The target is a terminase large subunit domain-containing protein from Actinomycetes, possibly a single domain of it.

Target sequence: MATGPGLSAKQIDSIVEASAFLNIWEGSVRSGKTIASLLRWLGYVADPPSGGELVMVGRTRDSLARNVFGPLMNPDVFGGIAQDVHYTSGAPTATVLGRTVHALGANDAQAEPKVRGLTCAGAYVDEATTLPKSFFDQLTARCSVPGSKIFGTTLPPCPHPRTERPRTALRRPDGPPVPHPQQEGEHP

Starting minibinder sequence: MDEIDKLARDLEEAKKAKGKTRKERFERVIENVAEVIAEYPDGELTPEERERLYEIAQEALAFLKE

Here is the predicted structure of the unmutated complex.
């Protein structure tokens, strides 16, 4: 199959229609966006489509552990739900709401081969835009069961987003235009 | 805030629902809580409001996984 240097809008549309419904939050690197995306992921894991595996991915397995499993297992953040998330440092899998979930770091040489061997019912992706394009393409192709969904976050592009959840492709919320006449005044 | 009070009422209505509609209502509560959290960045929700939202979502999740 032909490969390109990057994803076009046409390729993104084709992947989404064939693979999964994308639910990606844009915003500050930490904060409510990450918590919101994890809540949606947990709701999905509680009652996923039958068949297929569940996958959670970060830039590295270590960053996934700190940025995703750390909050999920912290009762100050997720309360009693934290008792239903079990992950041992360095393990290739976690238990989330009684279900086995693969834990992958996309920069690991073994990550893409592992995804190629899976049929995924769903995935959570931490900081999707930092992952290798080939890995993300493979992950979305492996989420091919009808009803499969991908949840996650991206790096924030602008300081004051107001967002709707994207369903087909990444997009950025915009605030209203600020009407000022081209002043470079940095002060009130 | 009125949004949180509404979500708490939606949770209670979900507990009364039966069959397939019941799970769908719990899922909707979780989706709506996540929407509020994403809409109102850290400085716009008090710690108490955030805790209430998390408690609502936690209860909905508990019913979903049963």
């Amino acid at each position: 199959m032909a490969t390109g240097p990057g994803l076009s809008a046409k390729q993104i549309d084709s992947i989404v229609e064939a693979s999964a419904f994308l639910n990606i939050w844009e915003g500050s690197v930490r904060s409510g966006k990450t918590i919101a995306s994890l809540l949606r992921w947990l709701g999905y894991v509680a009652d996923p489509p039958s068949g297929g595996e569940l996958v959670m991915v970060g830039r590295t397995r270590d960053s996934l552990a700190r940025n995703v499993f750390g909050p999920l297992m912290n009762p100050d953040v997720f309360g009693g739900i934290a008792q239903d998330v079990h992950y041992t440092s360095g393990a290739p899998t976690a238990t989330v709401l009684g279900r086995t979930v693969h834990a992958l770091g996309a920069n690991d040489a073994q990550a893409e081969p592992k995804v190629r061997g899976l049929t995924c019912a769903g995935a959570y992706v931490d900081e999707a835009t930092t992952l290798p394009k080939s890995f993300f393409d493979q992950l979305t192709a492996r989420c091919s069961v009808p009803g499969s969904k991908i949840f996650g976050t991206t790096l924030p592009p602008c300081p004051h987003p107001r967002t709707e959840r994207p369903r087909t492709a990444l997009r950025r919320p915009d605030g209203p235009p600020v009407p000022h006449p081209q002043q470079e005044g940095e002060h009130p | 805030m009125d949004e949180i009070d509404k979500l708490a009422r939606d949770l209670e209505e979900a507990k009364k629902a039966k069959g397939k509609t019941r799970k769908e209502r719990f899922e909707r509560v979780i989706e709506n809580v996540a929407e509020v959290i994403a809409e109102y960045p850290d400085g716009e929700l008090t710690p108490e409001e955030r805790e209430r939202l998390y408690e609502i979502a936690q209860e909905a999740l508990a019913f979903l996984k049963e």

All structures and binding outcomes here are predictions from modeled interfaces, not measurements.

## Trial 1

D42N removes the charge from a binder loop residue that only grazes target G32. Predicted binding is essentially unchanged. N42 makes no steady contact, suggesting that this position matters little, and binder Q58 gains a hydrogen bond to the target G80 backbone. The starting design remains the parent sequence.

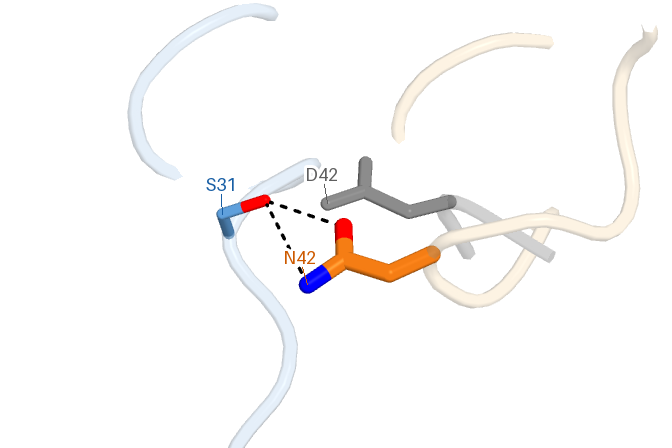
D42N near target S31, with the old binder laid onto the new pose, the old side chain gray, the new one orange and target residues blue. Dashes in these pictures mark polar contacts in a single prediction; only those that persist from model to model count as bonds in the text.

## Trial 2

K23Y, E27D, E35Q and I37N all fall in binder helix 2. K23 brushes target D47, E27 lies near that same acid, E35 forms a salt bridge with target R165, and I37 packs against target G32 and I35.

The variant is a poorer predicted binder and is dropped. It docks differently, with Y23 on target G80 and I81, D27 on target L42, G43 and A46, N37 on target V16, and Q35 without a steady partner. Losing a nonpolar contact and a salt bridge together may undermine the original pose.

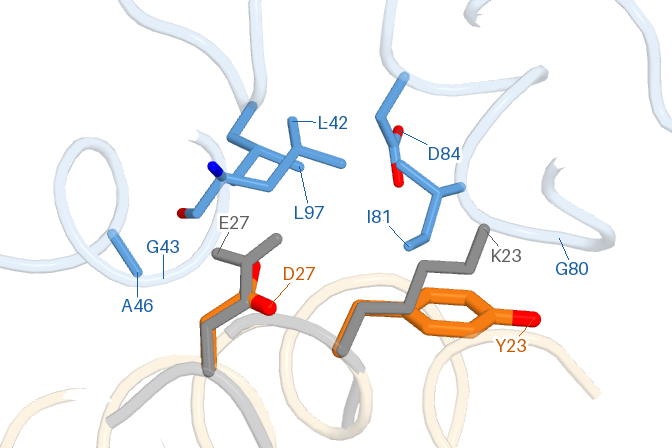
K23Y and E27D near target L42, A46, G80 and I81, with the old binder laid onto the new pose.

## Trial 3

Q58H and L61M alter binder helix 3, where Q58 rests on target I81 and L61 on target L42 and I81.

Computed binding goes up sharply, and this becomes the parent sequence. H58 lies against target G80 and I81 and hydrogen bonds to target D84, while M61 keeps the leucine's partners. Binder K65 gains a hydrogen bond to the target L97 backbone. Histidine plausibly suits a spot where a nonpolar surface meets an acid, though flexible methionine may also contribute.

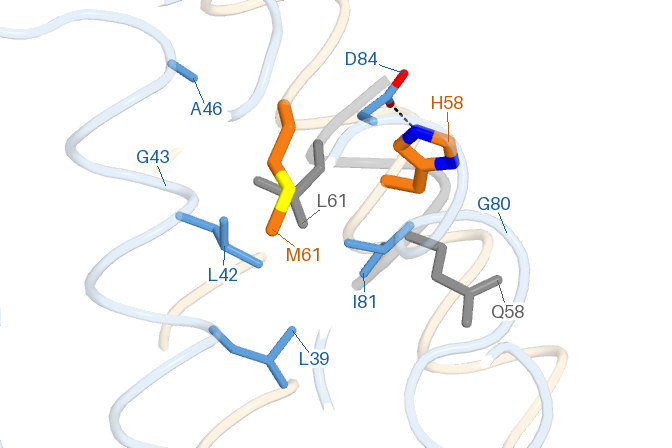
Q58H and L61M with target L42, G80, I81 and D84.

## Trial 4

A34M and I37M in binder helix 2 accompany Y54M and H58K in helix 3. A34 sits against target A36, L39 and R40, and I37 against target G32 and I35. Y54 covers target I35, L39, V77 and F78 and hydrogen bonds to the V77 backbone, while H58 bonds to target D84.

This variant is predicted to bind much more weakly and is discarded. M34 reaches target W25, M37 moves toward target L39, and M54 leaves target I35 and V77. K58 bonds to the target G80 backbone instead of D84. That exchange may be costly, but no edit is tested alone.

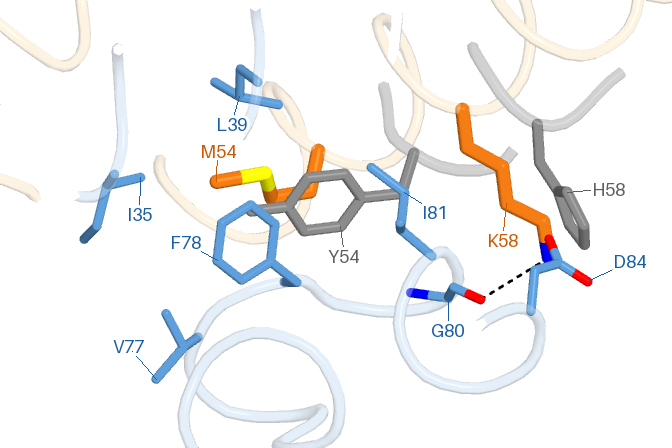
Y54M and H58K with target L39, F78, G80, I81 and D84.

## Trial 5

E31K reverses the charge of a binder helix 2 residue that packs against target R40 and forms a salt bridge with it. Computed binding hardly moves, so the parent sequence stays. K31 still lies along R40, which suggests that the salt bridge adds little.

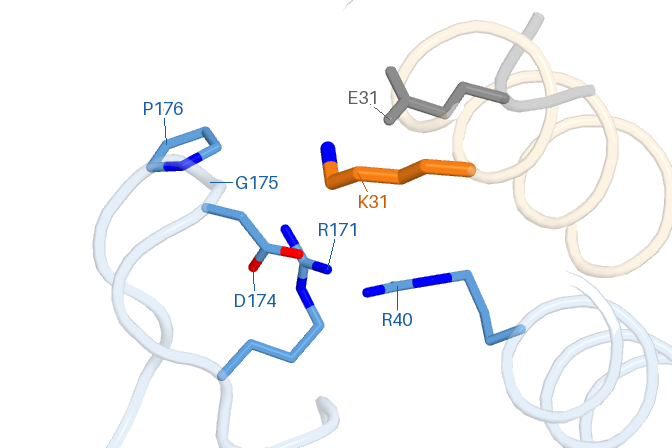
E31K with target R40, R171 and D174.

## Trial 6

L64N and K65V change the end of binder helix 3. Both original residues contact target A46, and K65 also packs against target L97 and bonds to its backbone.

The pair is predicted to impair binding severely and is not kept. N64 only skims target G43, and V65 retains A46 but loses L97. Both probably cover this largely nonpolar patch less well, asparagine being polar and valine short.

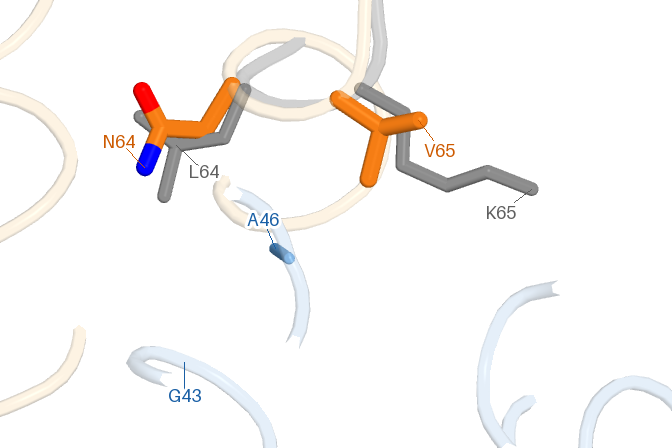
L64N and K65V near target G43 and A46, with the old binder laid onto the new pose.

## Trial 7

K23H and A34W in binder helix 2 are combined with Y54W and A57W in helix 3. K23 forms a salt bridge with target D47. A34, Y54 and, marginally, A57 all touch target L39.

The result is a far poorer predicted binder and is set aside. No reliable pose emerges, so the new contacts are unknown. Crowding of the tryptophans around target L39 is a plausible cause.

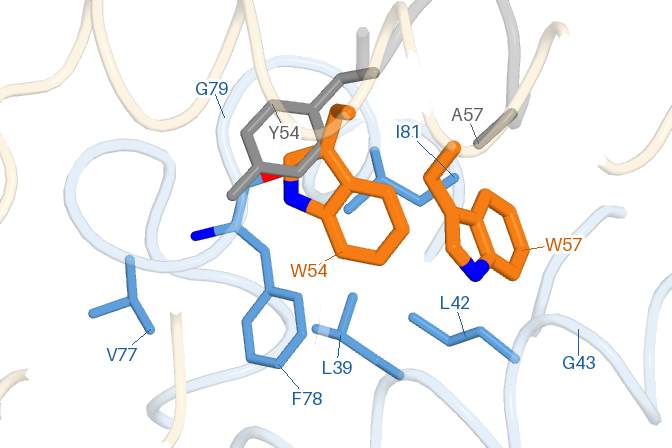
Y54W and A57W with target L39, L42, F78 and I81.

## Trial 8

L64G removes the binder helix 3 side chain that rests on target A46. Computed binding falls steeply, and the parent sequence is retained. G64 scarcely reaches target D47, and neighboring binder K65 stops packing against target L97. This single edit suggests that the leucine anchors the helix end, although glycine may also destabilize the helix itself.

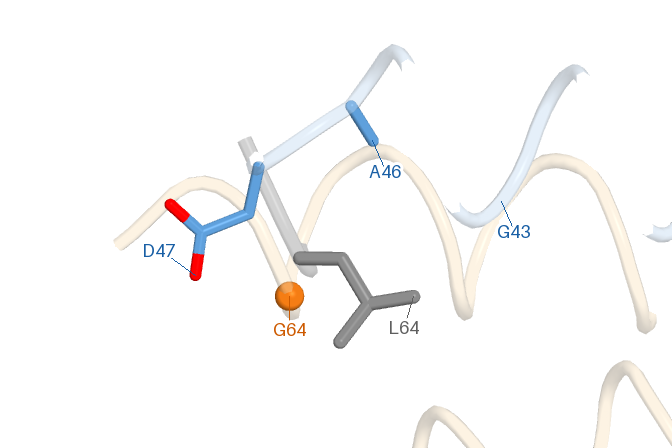
L64G with target G43, A46 and D47.

## Trial 9

K23R, E31K, I37K and A38G run along binder helix 2. K23 and E31 pair with target D47 and R40, respectively. I37 packs against target G32 and I35, and A38 lightly touches target G32 and A36.

Predicted binding is far weaker, and the edits are dropped. The complex cannot be modeled with confidence. Since E31K alone is tolerated, likelier causes are a charge on the nonpolar surface at position 37 or a helix-loosening glycine at 38.

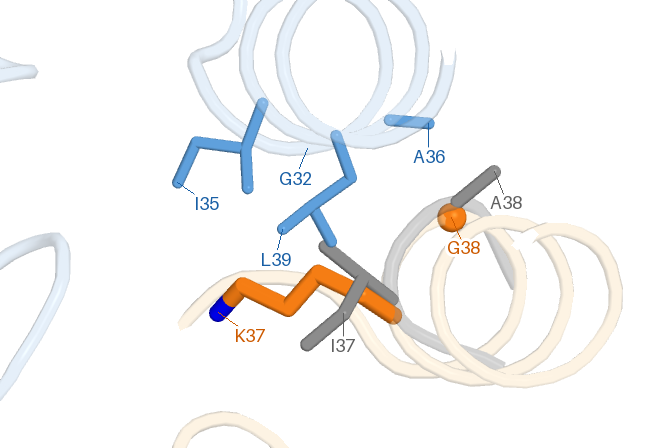
I37K and A38G near target G32, I35, A36 and L39, with the variant laid onto the earlier design's pose.

## Trial 10

L64H puts a polar ring in place of the binder leucine that contacts target A46. The edit is predicted to impair binding greatly and is not carried forward. H64 touches target A46 and D47, but binder K65 again loses its packing on target L97. Filling the space is apparently not enough, and leucine's shape and nonpolar character seem to matter.

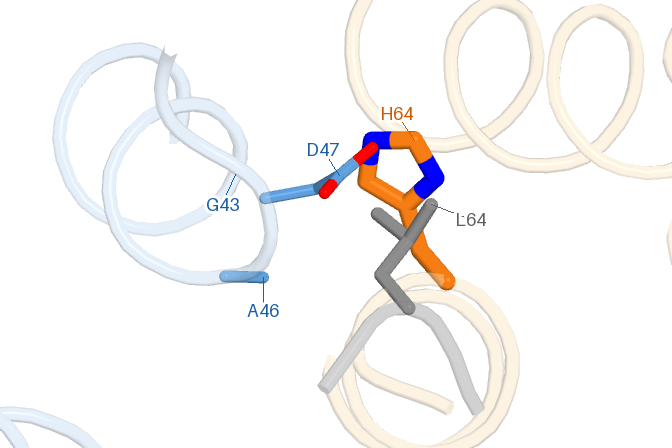
L64H with target G43, A46 and D47.

## Trial 11

Y54F removes a hydroxyl group from binder helix 3. The tyrosine lies on target I35, L39, V77 and F78 and hydrogen bonds to the V77 backbone.

The variant is predicted to bind more tightly and becomes the parent sequence. F54 keeps I35, L39 and F78 while giving up V77, and binder A38 now packs against target K33. This hydrophobic patch may favor a fully nonpolar side chain, with the hydrogen bond failing to repay the cost of burying a hydroxyl.

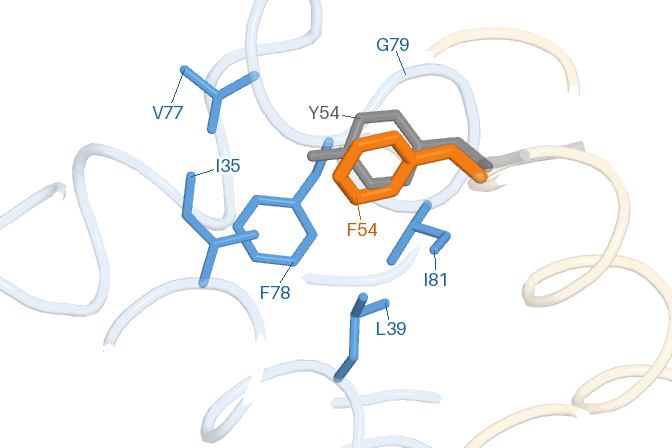
Y54F with target I35, L39, V77 and F78.

## Trial 12

E31D in binder helix 2 joins A57F, H58N and K65M in helix 3. E31 lies along target R40, and A57 grazes target L39. H58 contacts target G80, I81 and D84, and K65 contacts target A46 and L97.

Computed binding drops heavily, leaving the parent sequence in place. The pose shifts, with D31 forming a salt bridge to R40, F57 pressing on target L39, L42 and I81, and M65 keeping A46 and L97. N58 bonds to the I81 backbone instead of D84. The added bulk at 57 may displace the helix, and losing the histidine may compound this.

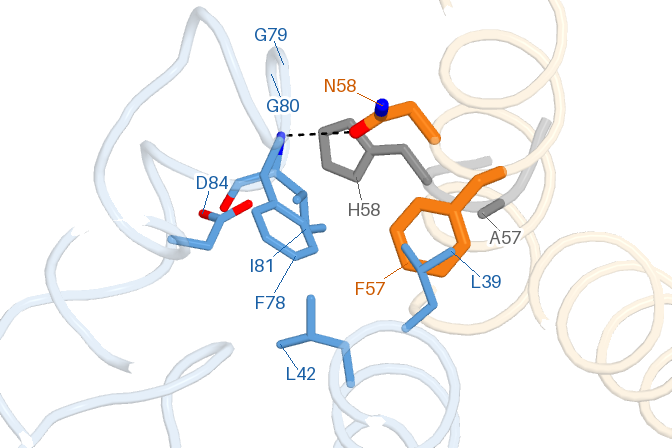
A57F and H58N with target L39, L42, I81 and D84.

## Trial 13

A34V enlarges the binder helix 2 residue facing target A36, L39 and R40. F54M replaces the helix 3 ring on target I35, L39 and F78.

Predicted binding stays about level, and the parent sequence is kept. In a shifted pose, V34 holds the same partners, M54 loses I35, and binder V33 reaches target L39. These modest nonpolar replacements seem tolerable together, though their effects could offset each other.

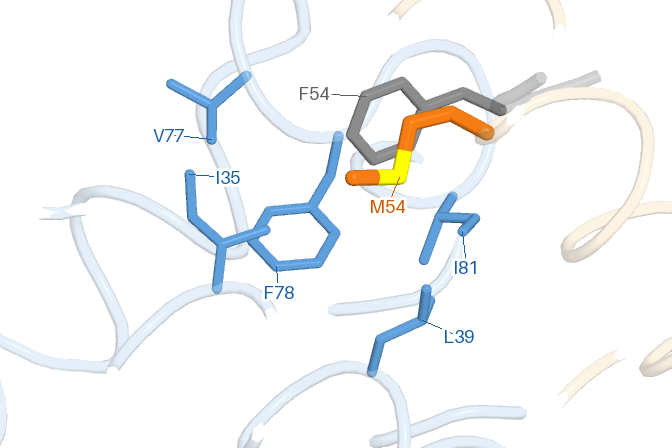
F54M with target I35, L39 and F78.

## Trial 14

This trial combines D2P, K18S, I37F and K65M. Binder D2, in helix 1, and K18, in a loop, have no steady target contact. I37 packs against target G32 and I35, while K65 touches target A46 and L97 and bonds to the L97 backbone.

The variant is a better predicted binder, and all four edits enter the parent sequence. The pose shifts, placing F37 on target I35 and L39 and binder F54 against target V77. M65 keeps the lysine's packing without its hydrogen bond, and P2 and S18 stay off the interface. Fuller hydrophobic coverage is a likely reason, but no single edit can take the credit.

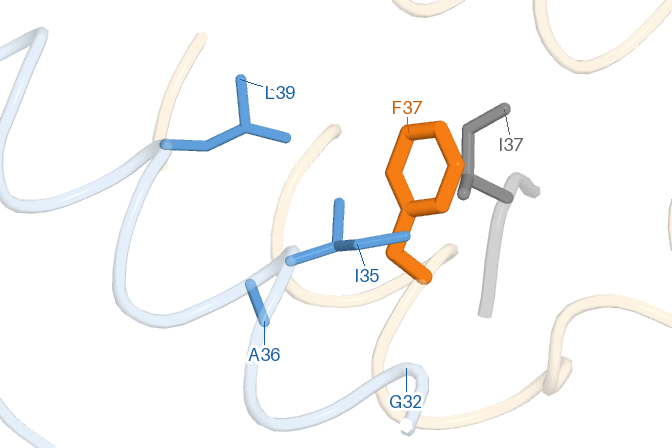
I37F with target G32, I35, A36 and L39.

## Trial 15

E35G and F37L alter binder helix 2. E35 has no steady partner in this parent sequence, and F37 covers target I35 and L39.

Computed binding goes down, and the pair is dropped. The pose shifts, G35 makes no steady contact, and L37 only brushes target G32, I35 and L39. Leucine may cover the patch less well than the ring, and glycine may weaken the helix.

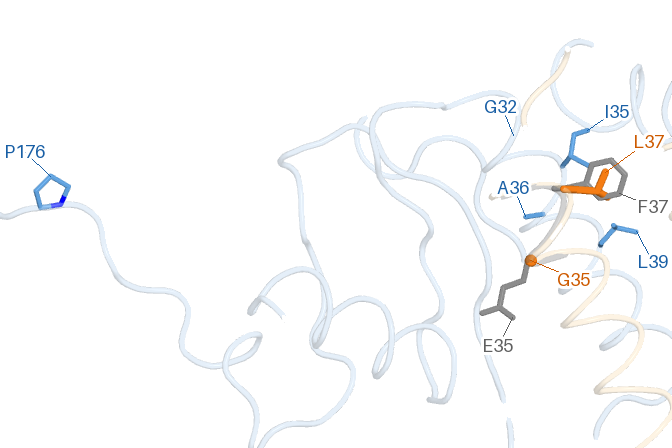
E35G and F37L with target G32, I35 and L39.

## Trial 16

T46S changes a binder loop residue with no steady contact, and R50I, H58Q and M61L change helix 3. R50 hydrogen bonds to the target V77 backbone, H58 contacts target G80, I81 and D84, and M61 lies on target L42 and I81.

The variant is predicted to bind more weakly and is not adopted. In a shifted pose, neither S46 nor I50 holds a target contact. Q58 and L61 preserve the packing, but the bond to D84 disappears. The lost hydrogen bonds may explain the decline, consistent with trial 3.

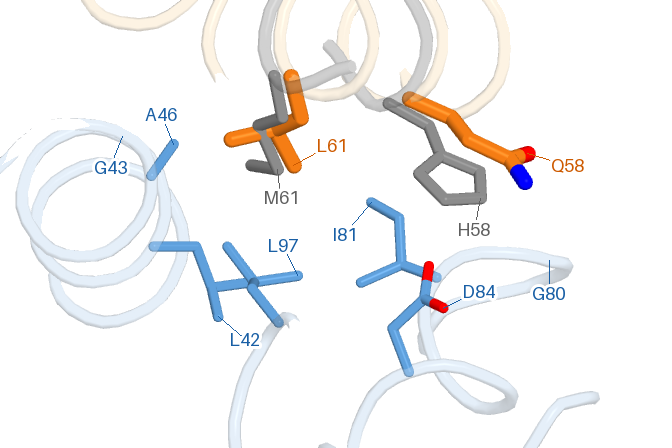
H58Q and M61L with target L42, G80, I81 and D84.

## Trial 17

E35K, E44L, F54I and M65Q are made together. Binder E35, in helix 2, and E44, in a loop, lack steady contacts. F54 covers target I35, L39, V77 and F78, and M65 touches target A46 and L97.

Computed binding is about the same, so the parent sequence stands. As the pose shifts, I54 settles on target L39, F78 and I81, and Q65 packs against A46 and bonds to the L97 backbone. K35 approaches the like-charged target R167, and L44 remains off the interface. Positions 54 and 65 appear to accept substitutes that keep much of their contact.

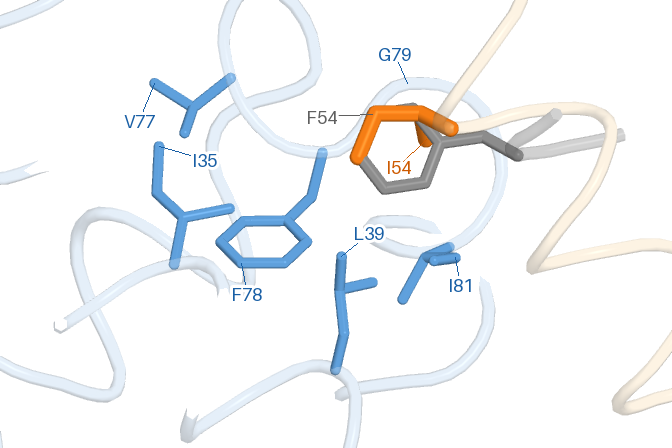
F54I with target L39, F78 and I81.

## Final design

The best design is that of trial 14, carrying D2P, K18S, I37F, Y54F, Q58H, L61M and K65M. It is predicted to bind far more tightly than the starting design, with a confidently modeled interface.

Final sequence: MPEIDKLARDLEEAKKASGKTRKERFERVIENVAEVFAEYPDGELTPEERERLFEIAHEAMAFLME

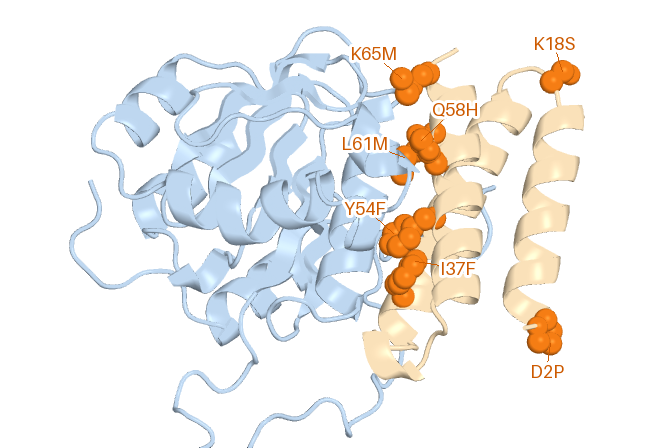
The final complex, with the target pale blue, the binder pale orange and side chains that differ from the start as orange spheres.

## What the target wants

The predictions favor nonpolar side chains from binder helices 2 and 3 over the target's hydrophobic surface. Around target I35, L39 and F78, they favor phenylalanine at binder positions 37 and 54, with a small residue at 34. Position 54 does better with phenylalanine than tyrosine, and accepts methionine or isoleucine in some combinations. Histidine at 58, bonding to target D84, and methionine at 61, on target L42 and I81, together give the largest predicted gain. Leucine at 64, on target A46, is the clearest single requirement, while 65 accepts several long side chains that reach target L97.

Binder K23, E31 and R50 add polar contacts with target D47, R40 and the V77 backbone, although the charge at 31 appears dispensable. The predictions disfavor glycine or polar residues at 64. With less certainty, because these edits come in groups, they also disfavor large rings at 34 or 57, polar or charged residues at 37, glycine within helix 2, and replacement of H58.